Designing a nanobody against ribosomal protein uL23

The starting design is a nanobody (VHH) modelled against uL23, a protein of the large ribosomal subunit, here from Bacilli.

Target sequence: MDARDIILRPVITEQTMGDLDDKRYTFEVDVRATKPQIKRAVEEIFDVQVEKINTANVRGKLKRQGRFVGYTKKSKKAIVKLSAASKDIQLFNEN

Starting nanobody: QVQLQESGGGLVQPGGSLRLSCAASGTTEDLFNMGWYRQAPGKERELVASIIGESYIDYAESVEGRFTISRDNVKNTLYLQMNSLKPEDTAMYYCRDNWTDSWGQGTQVTVSS

Structure prediction before any mutation:
């Protein structure tokens, strides 16, 4: 699985913005990606050192649109902890 | 639902330049992981350039040094500047958003003398 197909987007909330101070980054990732694949992808793309990865599968939610009912897409989240010596991932460019 | 629309393709002589644009709509979120792909007749679709965030950029070896990917987050638009074009660059060029696996309709680039 190509590294560029694994890391889909950052998960940005008030909580995850706070986690950045601890070198923890939360991404939505391909649901088929394993922890070793995610580690390699993050290190390759961002040129960083990953200390630890935790993942969580997020079940699709039941949604109602008028008289139609369906589930939202499954997703997988990865919480990536960088080693203390690693440089940070720049999610947003201040230039 | 994310919608992508490419523009800027055309016919150009070898050594010429083109700038492709990909306008994204149907979302209020910034698209983080995007790229340009191309497909020549009889060949598989291949990655040309990718951009993750604003500064994590990668190019196919065949276009490195000649093509530049960039984006404008205010306009939600992805660009591909193509310089020193060669006949082997002839292909349909597609914009992709990896988060939703959305593709544009493509814009044709033809490099011919």
């Amino acid at each position: 699985m190509d590294a560029r197909d694994i890391i889909l987007r950052p998960v940005i909330t008030e909580q995850t913005m706070g986690d950045l101070d601890d070198k923890r980054y939360t991404f939505e990732v391909d649901v088929r990606a394993t922890k070793p694949q995610i580690k390699r992808a993050v290190e390759e793309i961002f040129d960083v050192q990953v200390e630890k990865i935790n993942t969580a599968n997020v079940r699709g939610k039941l949604k109602r649109q008028g008289r139609f009912v369906g589930y939202t897409k499954k997703s997988k989240k990865a919480i990536v902890k960088l080693s203390a010596a690693s440089k940070d991932i720049q999610l947003f460019n201040e230039n | 639902q994310v919608q992508l629309q490419e523009s800027g393709g055309g016919l150009v002589q070898p050594g010429g330049s083109l700038r492709l644009s990909c306008a994204a709509s149907g979302t209020t979120e910034d698209l983080f992981n995007m790229g340009w792909y191309r497909q020549a007749p009889g060949k598989e679709r291949e990655l040309v350039a990718s951009i993750i965030g604003e500064s994590y950029i990668d190019y196919a070896e065949s276009v490195e040094g000649r093509f530049t990917i960039s984006r404008d987050n205010v306009k939600n638009t992805l660009y591909l500047q193509m310089n020193s074009l060669k006949p082997e660059d002839t292909a349909m060029y597609y914009c992709r958003d990896n988060w939703t696996d959305s593709w544009g309709q493509g814009t044709q680039v033809t490099v011919s003398s």

Numbering runs sequentially along each chain and follows no antibody scheme. The structures and changes in binding described here are all predictions, not measurements.

In the binder's CDR1, Phe32 rests against target Arg9, Pro10, Phe27, Phe46 and Leu91, while Asn33 hydrogen-bonds to the backbone of target Arg4 and Ile7. In CDR2, Ile52 and Tyr56 cover the target's helical Ile45 and Phe46. In CDR3, Trp99 lies along the target strand at Leu8 and Arg9. Salt bridges join binder Glu29, Asp58 and Arg96 to target Arg9, Arg4 and Asp5, respectively.

Each variant is made from, and compared with, the best design so far, called the reference. Mutations are always in the binder.

1. What happens when CDR2 takes both Ser50 to Arg and Glu54 to Ala? Predicted affinity is higher. Ser50 only grazes target Arg4, whereas arginine lies against it and forms salt bridges with target Asp2 and Asp5. Glu54 touches target Asn93, while the smaller alanine nestles against the target loop at Gln90, Phe92 and Asn93, making backbone hydrogen bonds to Leu91 and Asn93. Either charge pairing or the closer loop fit could explain the gain. Both mutations enter the reference.

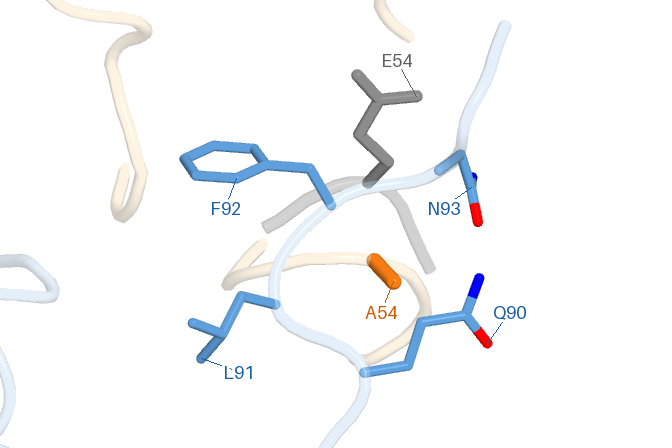
Glu54 to Ala beside target Gln90, Leu91, Phe92 and Asn93, with the old side chain gray, the new one orange and the target's residues blue. Each close-up shows one of several predicted models, with close polar atoms joined by dashes; a bond that most other predictions lack is treated as absent in the text.

2. How does Glu29 to Ser in CDR1 fare? It is predicted to be helpful. The glutamate's salt bridge to target Arg9 disappears, and serine merely brushes Arg9 and Phe92. Binder Arg50 also loses its bridge to target Asp2. These contacts do not explain the gain, though exposed salt bridges often contribute little because water competes for both charges. Ser29 is carried forward.

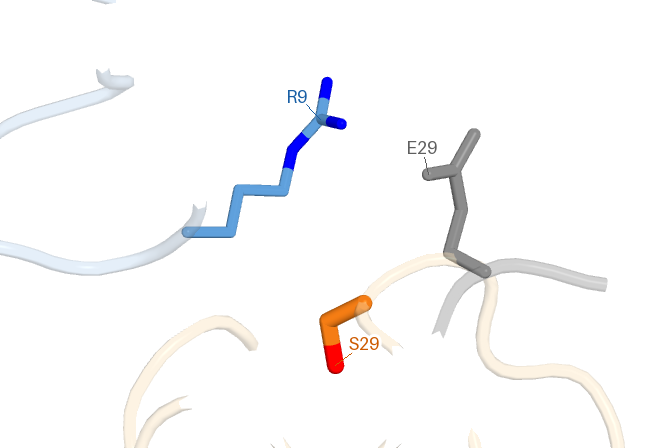
Glu29 to Ser near target Arg9, with the old binder laid onto the new pose.

3. What about Asp30 to Tyr in CDR1 with Ile52 to Tyr in CDR2? Predicted affinity is far lower, and the variant cannot be placed reliably. In the reference, Asp30 touches target Phe92, and Ile52 fits against target Arg4 and Ile45. A bulky ring may crowd either site, but the pair does not reveal which.

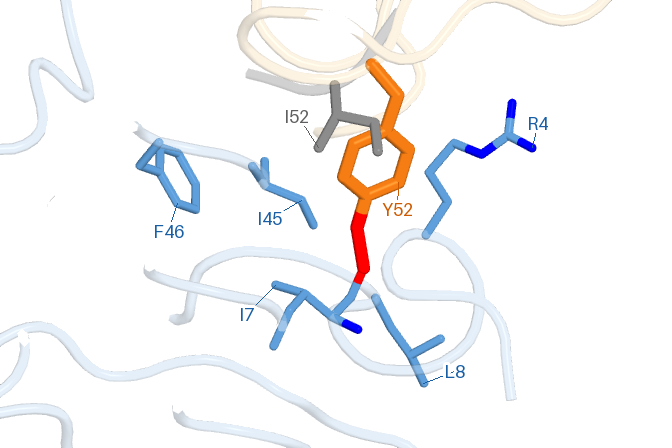
Ile52 to Tyr among target Arg4, Ile7, Leu8, Ile45 and Phe46.

4. What follows from Thr28 to Trp and Asn33 to Tyr, both in CDR1? Together they are predicted to be very harmful, leaving the binding position uncertain. Thr28 has no lasting target contact, but Asn33's compact amide bonds to the backbone of target Arg4 and Ile7. Tyrosine cannot copy that geometry, making it the likelier cause, although the tryptophan may contribute.

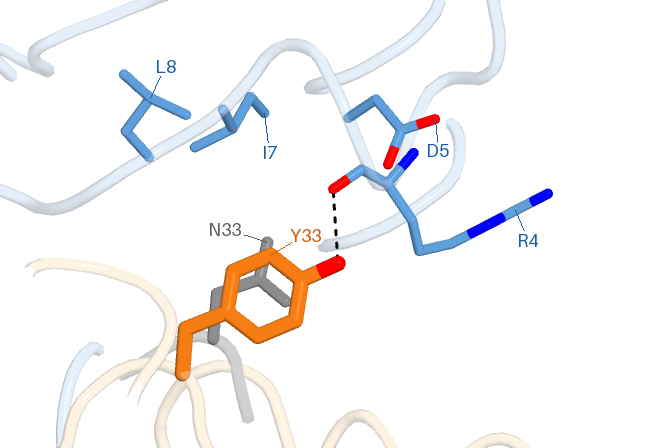
Asn33 to Tyr beside target Arg4, Asp5, Ile7 and Leu8.

5. What does Asp30 to Gly do? It is predicted to be harmless, with affinity about unchanged. Aspartate leans on target Phe92, which glycine scarcely reaches, so that side-chain contact appears dispensable. The reference keeps Asp30.

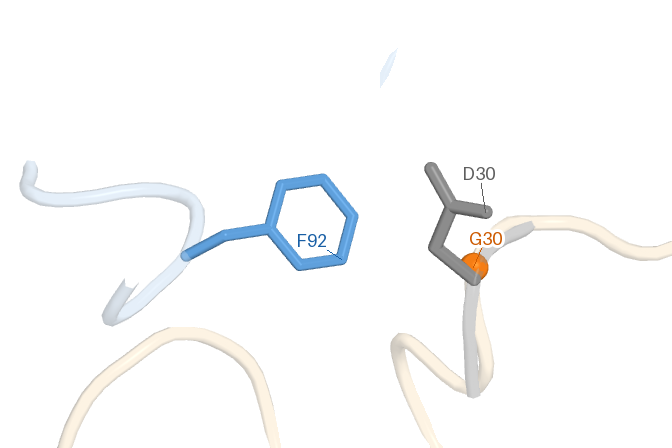
Asp30 to Gly next to target Phe92.

6. How does Arg50 to Ser work alongside Ala54 to Pro? Predicted affinity is lower. Serine gives up the salt bridge to target Asp5 and most of the contact with Arg4. Proline still touches the target loop but loses alanine's backbone hydrogen bonds to Gln90 and Leu91, consistent with its having no backbone NH to donate. Binder Tyr56 also trades target Arg4 for Glu44. Either mutation could be responsible, and neither is kept.

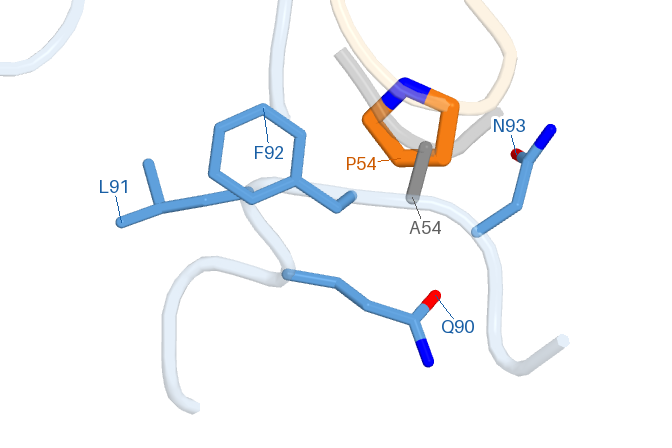
Ala54 to Pro against target Gln90, Leu91, Phe92 and Asn93.

7. What comes of Arg50 to Asp with Tyr56 to Thr? The pair is predicted to be severely harmful, and no dependable complex emerges. Aspartate would put a negative charge where arginine pairs with target Asp5. Threonine would remove the ring that lies against target Arg4 and Ile45, along with the hydrogen bond to Arg4. Repulsion and lost contact are both plausible causes.

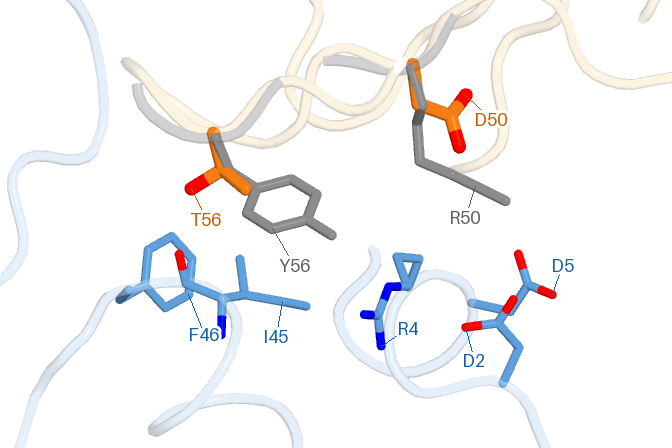
Arg50 to Asp and Tyr56 to Thr near target Asp2, Arg4, Asp5, Ile45 and Phe46, with the variant laid onto the earlier design's pose.

8. What is the effect of Phe32 to Leu in CDR1? Predicted affinity falls sharply, and the model finds no convincing placement. The reference phenylalanine sits in a largely hydrophobic patch formed by target Leu8, Arg9, Pro10, Phe46, Leu91 and Phe92. Leucine is also hydrophobic, so this lone mutation suggests that the ring's size and flat shape matter.

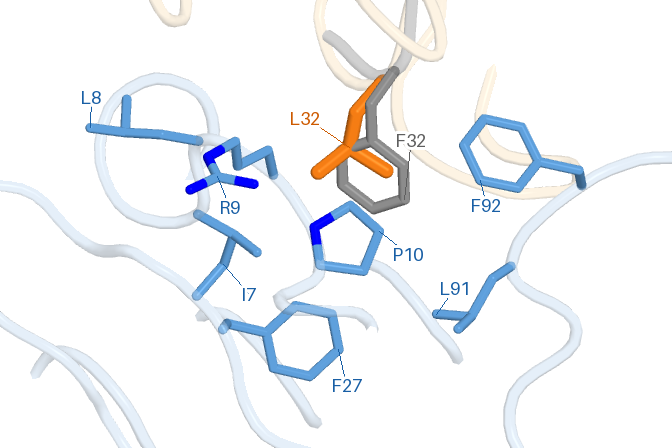
Phe32 to Leu among target Ile7, Leu8, Arg9, Pro10, Phe27, Leu91 and Phe92, with the variant laid onto the earlier design's pose.

9. And Phe32 to Tyr combined with Arg50 to Glu? This variant has much lower predicted affinity and no trustworthy pose. Tyrosine would bring a polar hydroxyl into the hydrophobic patch, while glutamate would face target Asp5 with a like charge in place of a salt bridge. Their effects cannot be separated.

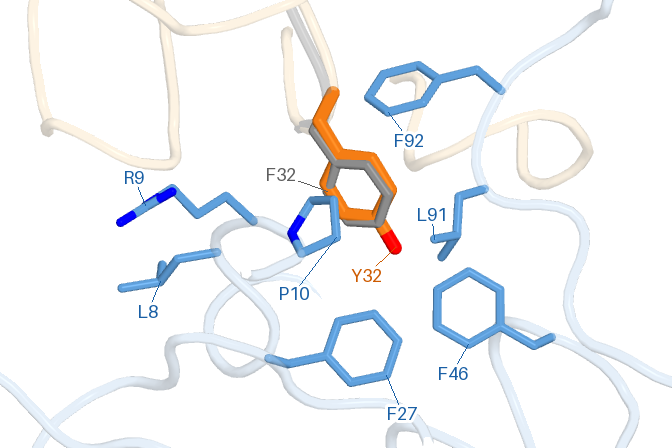
Phe32 to Tyr among target Leu8, Arg9, Pro10, Phe27, Phe46, Leu91 and Phe92, with the variant laid onto the earlier design's pose.

10. How does Ala54 to Lys compare? It is predicted to be harmful. Lysine still touches target Gln90, Phe92 and Asn93 and hydrogen-bonds to Gln90, but the backbone-to-backbone bonds with Gln90 and Leu91 are gone. A long side chain may keep the two backbones from meeting closely. Ala54 stays.

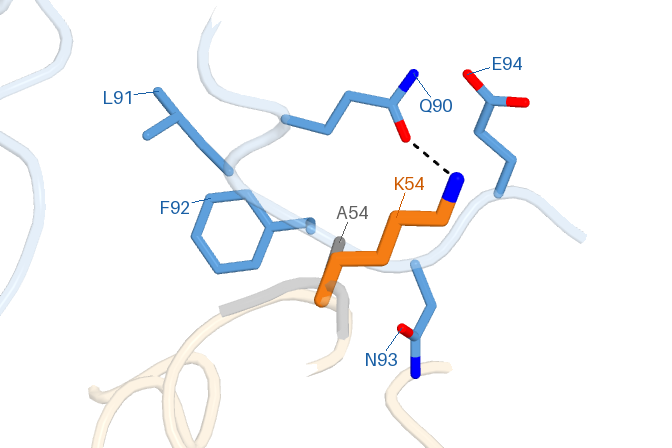
Ala54 to Lys beside target Gln90, Leu91, Phe92, Asn93 and Glu94.

11. What changes with Asp30 to Ala? Predicted affinity drops, so the reference stands. Alanine loses the contact with target Phe92, but glycine nearly loses it too, at no apparent cost. The contacts therefore do not explain the difference, which might lie in the loop shapes each residue allows.

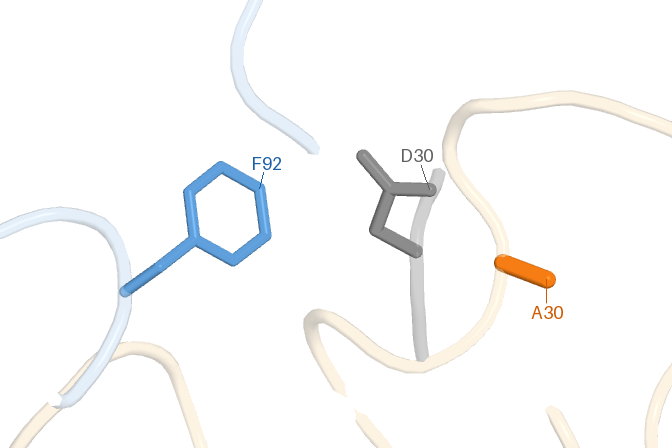
Asp30 to Ala near target Phe92.

12. What happens with Phe32 to Tyr and Ala54 to Trp? The combination is predicted to be very harmful, with no reliable binding position. Tyrosine again adds a hydroxyl at the hydrophobic patch, and tryptophan adds bulk where the binder's backbone meets target Gln90 and Leu91. Both variants carrying Tyr32 fare poorly, but each has a second mutation that could account for it.

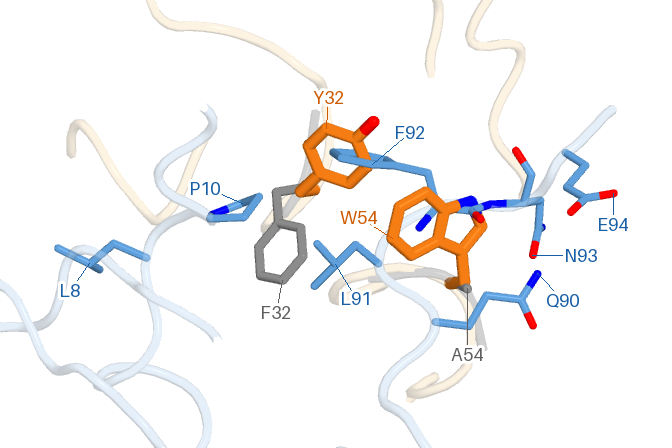
Phe32 to Tyr and Ala54 to Trp near target Leu8, Pro10 and Gln90 through Glu94, with the variant laid onto the earlier design's pose.

13. How do Asn33 to Gln and Tyr56 to Phe fare together? Predicted affinity is far lower, and the placement is again uncertain. Glutamine lengthens the side chain that bonds to the backbone of target Arg4 and Ile7, possibly misplacing its amide. Phenylalanine keeps a ring but lacks the hydroxyl available to bond with target Arg4. At least one of these modest changes seems poorly tolerated.

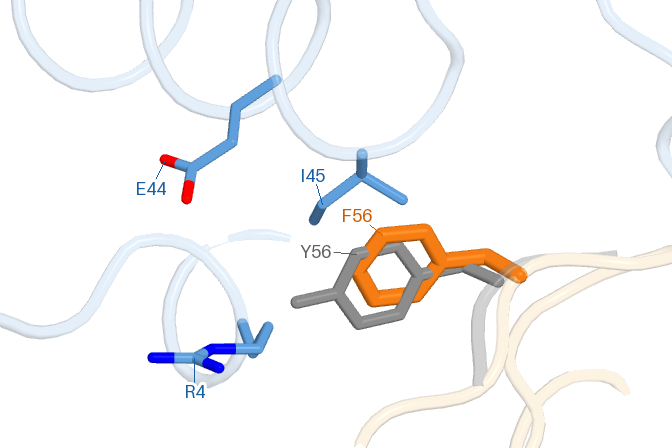
Tyr56 to Phe beside target Arg4, Glu44 and Ile45.

14. What does Tyr56 to Trp do alone? It is predicted to be strongly harmful. Tryptophan still lies against target Arg4 and Ile45 but loses the hydrogen bond to Arg4. Elsewhere, binder Asn98 loses its bond to target Asp5, while binder Asp58 gains a salt bridge to Arg4. The larger ring may fit less well, though these changes hardly explain so large a drop.

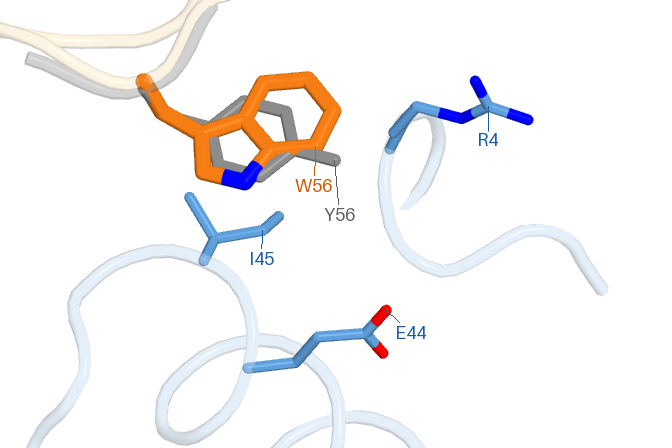
Tyr56 to Trp against target Arg4, Glu44 and Ile45.

15. And Tyr56 to Arg? Predicted affinity is again much lower. Arginine touches target Ile45 and bonds to the backbone of Glu44, but it replaces the ring against target Arg4 with a nearby positive charge. Lost ring contact and repulsion probably outweigh the bridge that binder Asp58 gains to Arg4. Tyr56 stays.

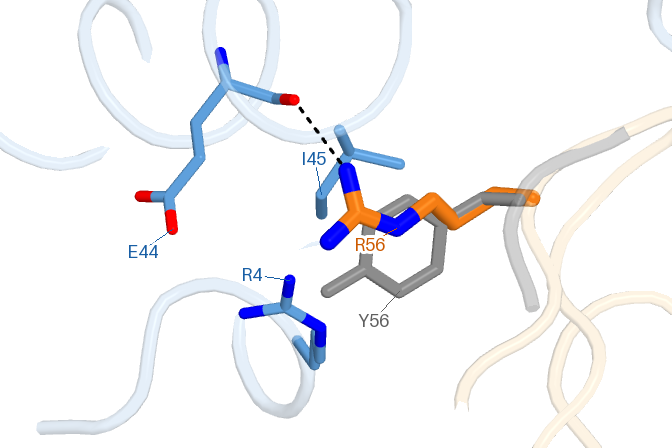
Tyr56 to Arg near target Arg4, Glu44 and Ile45.

16. What results from Asn98 to Tyr and Thr100 to Ser in CDR3? The pair is predicted to be helpful. Asn98 hydrogen-bonds to target Asp5 and the backbone of Arg4, whereas tyrosine only skims Asp5 and Leu8. Neither residue at position 100 holds a steady contact. Around target Arg4, binder Asp58 gains a salt bridge, Arg50 brings its like charge close, and Tyr56 loses its hydrogen bond. The contacts give no clear reason for the gain, and neither mutation can be credited alone. Both are kept.

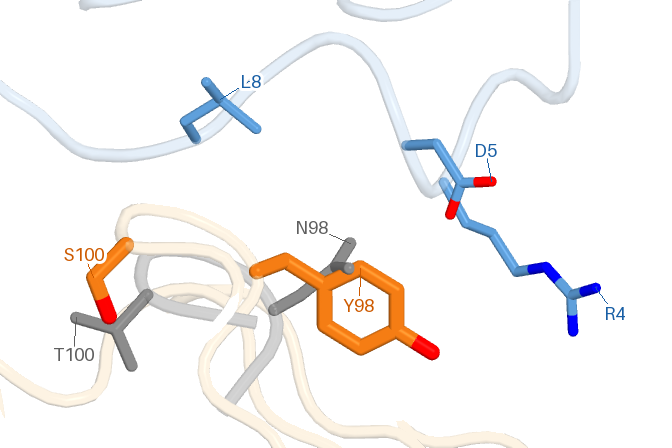
Asn98 to Tyr and Thr100 to Ser, with target Arg4, Asp5 and Leu8.

Variant 16 is the best design overall, with far higher predicted affinity than the start and a confidently modelled interface. It carries Glu29 to Ser, Ser50 to Arg, Glu54 to Ala, Asn98 to Tyr and Thr100 to Ser.

Final nanobody: QVQLQESGGGLVQPGGSLRLSCAASGTTSDLFNMGWYRQAPGKERELVARIIGASYIDYAESVEGRFTISRDNVKNTLYLQMNSLKPEDTAMYYCRDYWSDSWGQGTQVTVSS

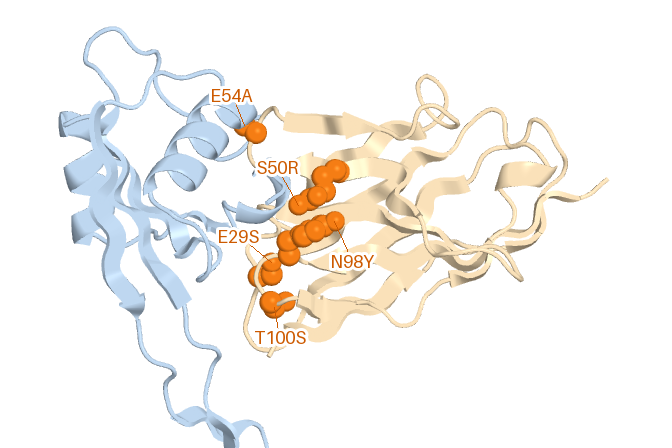
The whole final complex, with the target pale blue, the binder pale orange and side chains that differ from the start as orange spheres.

What does this target want from a binder? The predictions favor phenylalanine at binder position 32, filling the patch around target Pro10, Phe46, Leu91 and Phe92, and tyrosine at 56, against target Arg4 and Ile45. Tyrosine's shape may matter more than its hydrogen bond, which the final design lacks. They also favor small Ala54, whose backbone pairs with the target loop, and Arg50 opposite target Asp5, although these two arrive together.

Binder Asn33 supplies a short amide for the target backbone and Ile52 a compact hydrophobic contact, but both are changed only in paired mutations. Binder Asp58 and Trp99, never mutated, meet target Arg4 and the Leu8–Arg9 strand. Salt bridges are not all worth keeping, since serine is favored over glutamate at binder position 29.

In the binder, the predictions argue against leucine at 32, tryptophan or arginine at 56, lysine at 54 and alanine at 30. On the weaker evidence of paired mutations, they also disfavor acids at 50, proline or tryptophan at 54, and larger side chains at 32, 33 and 52.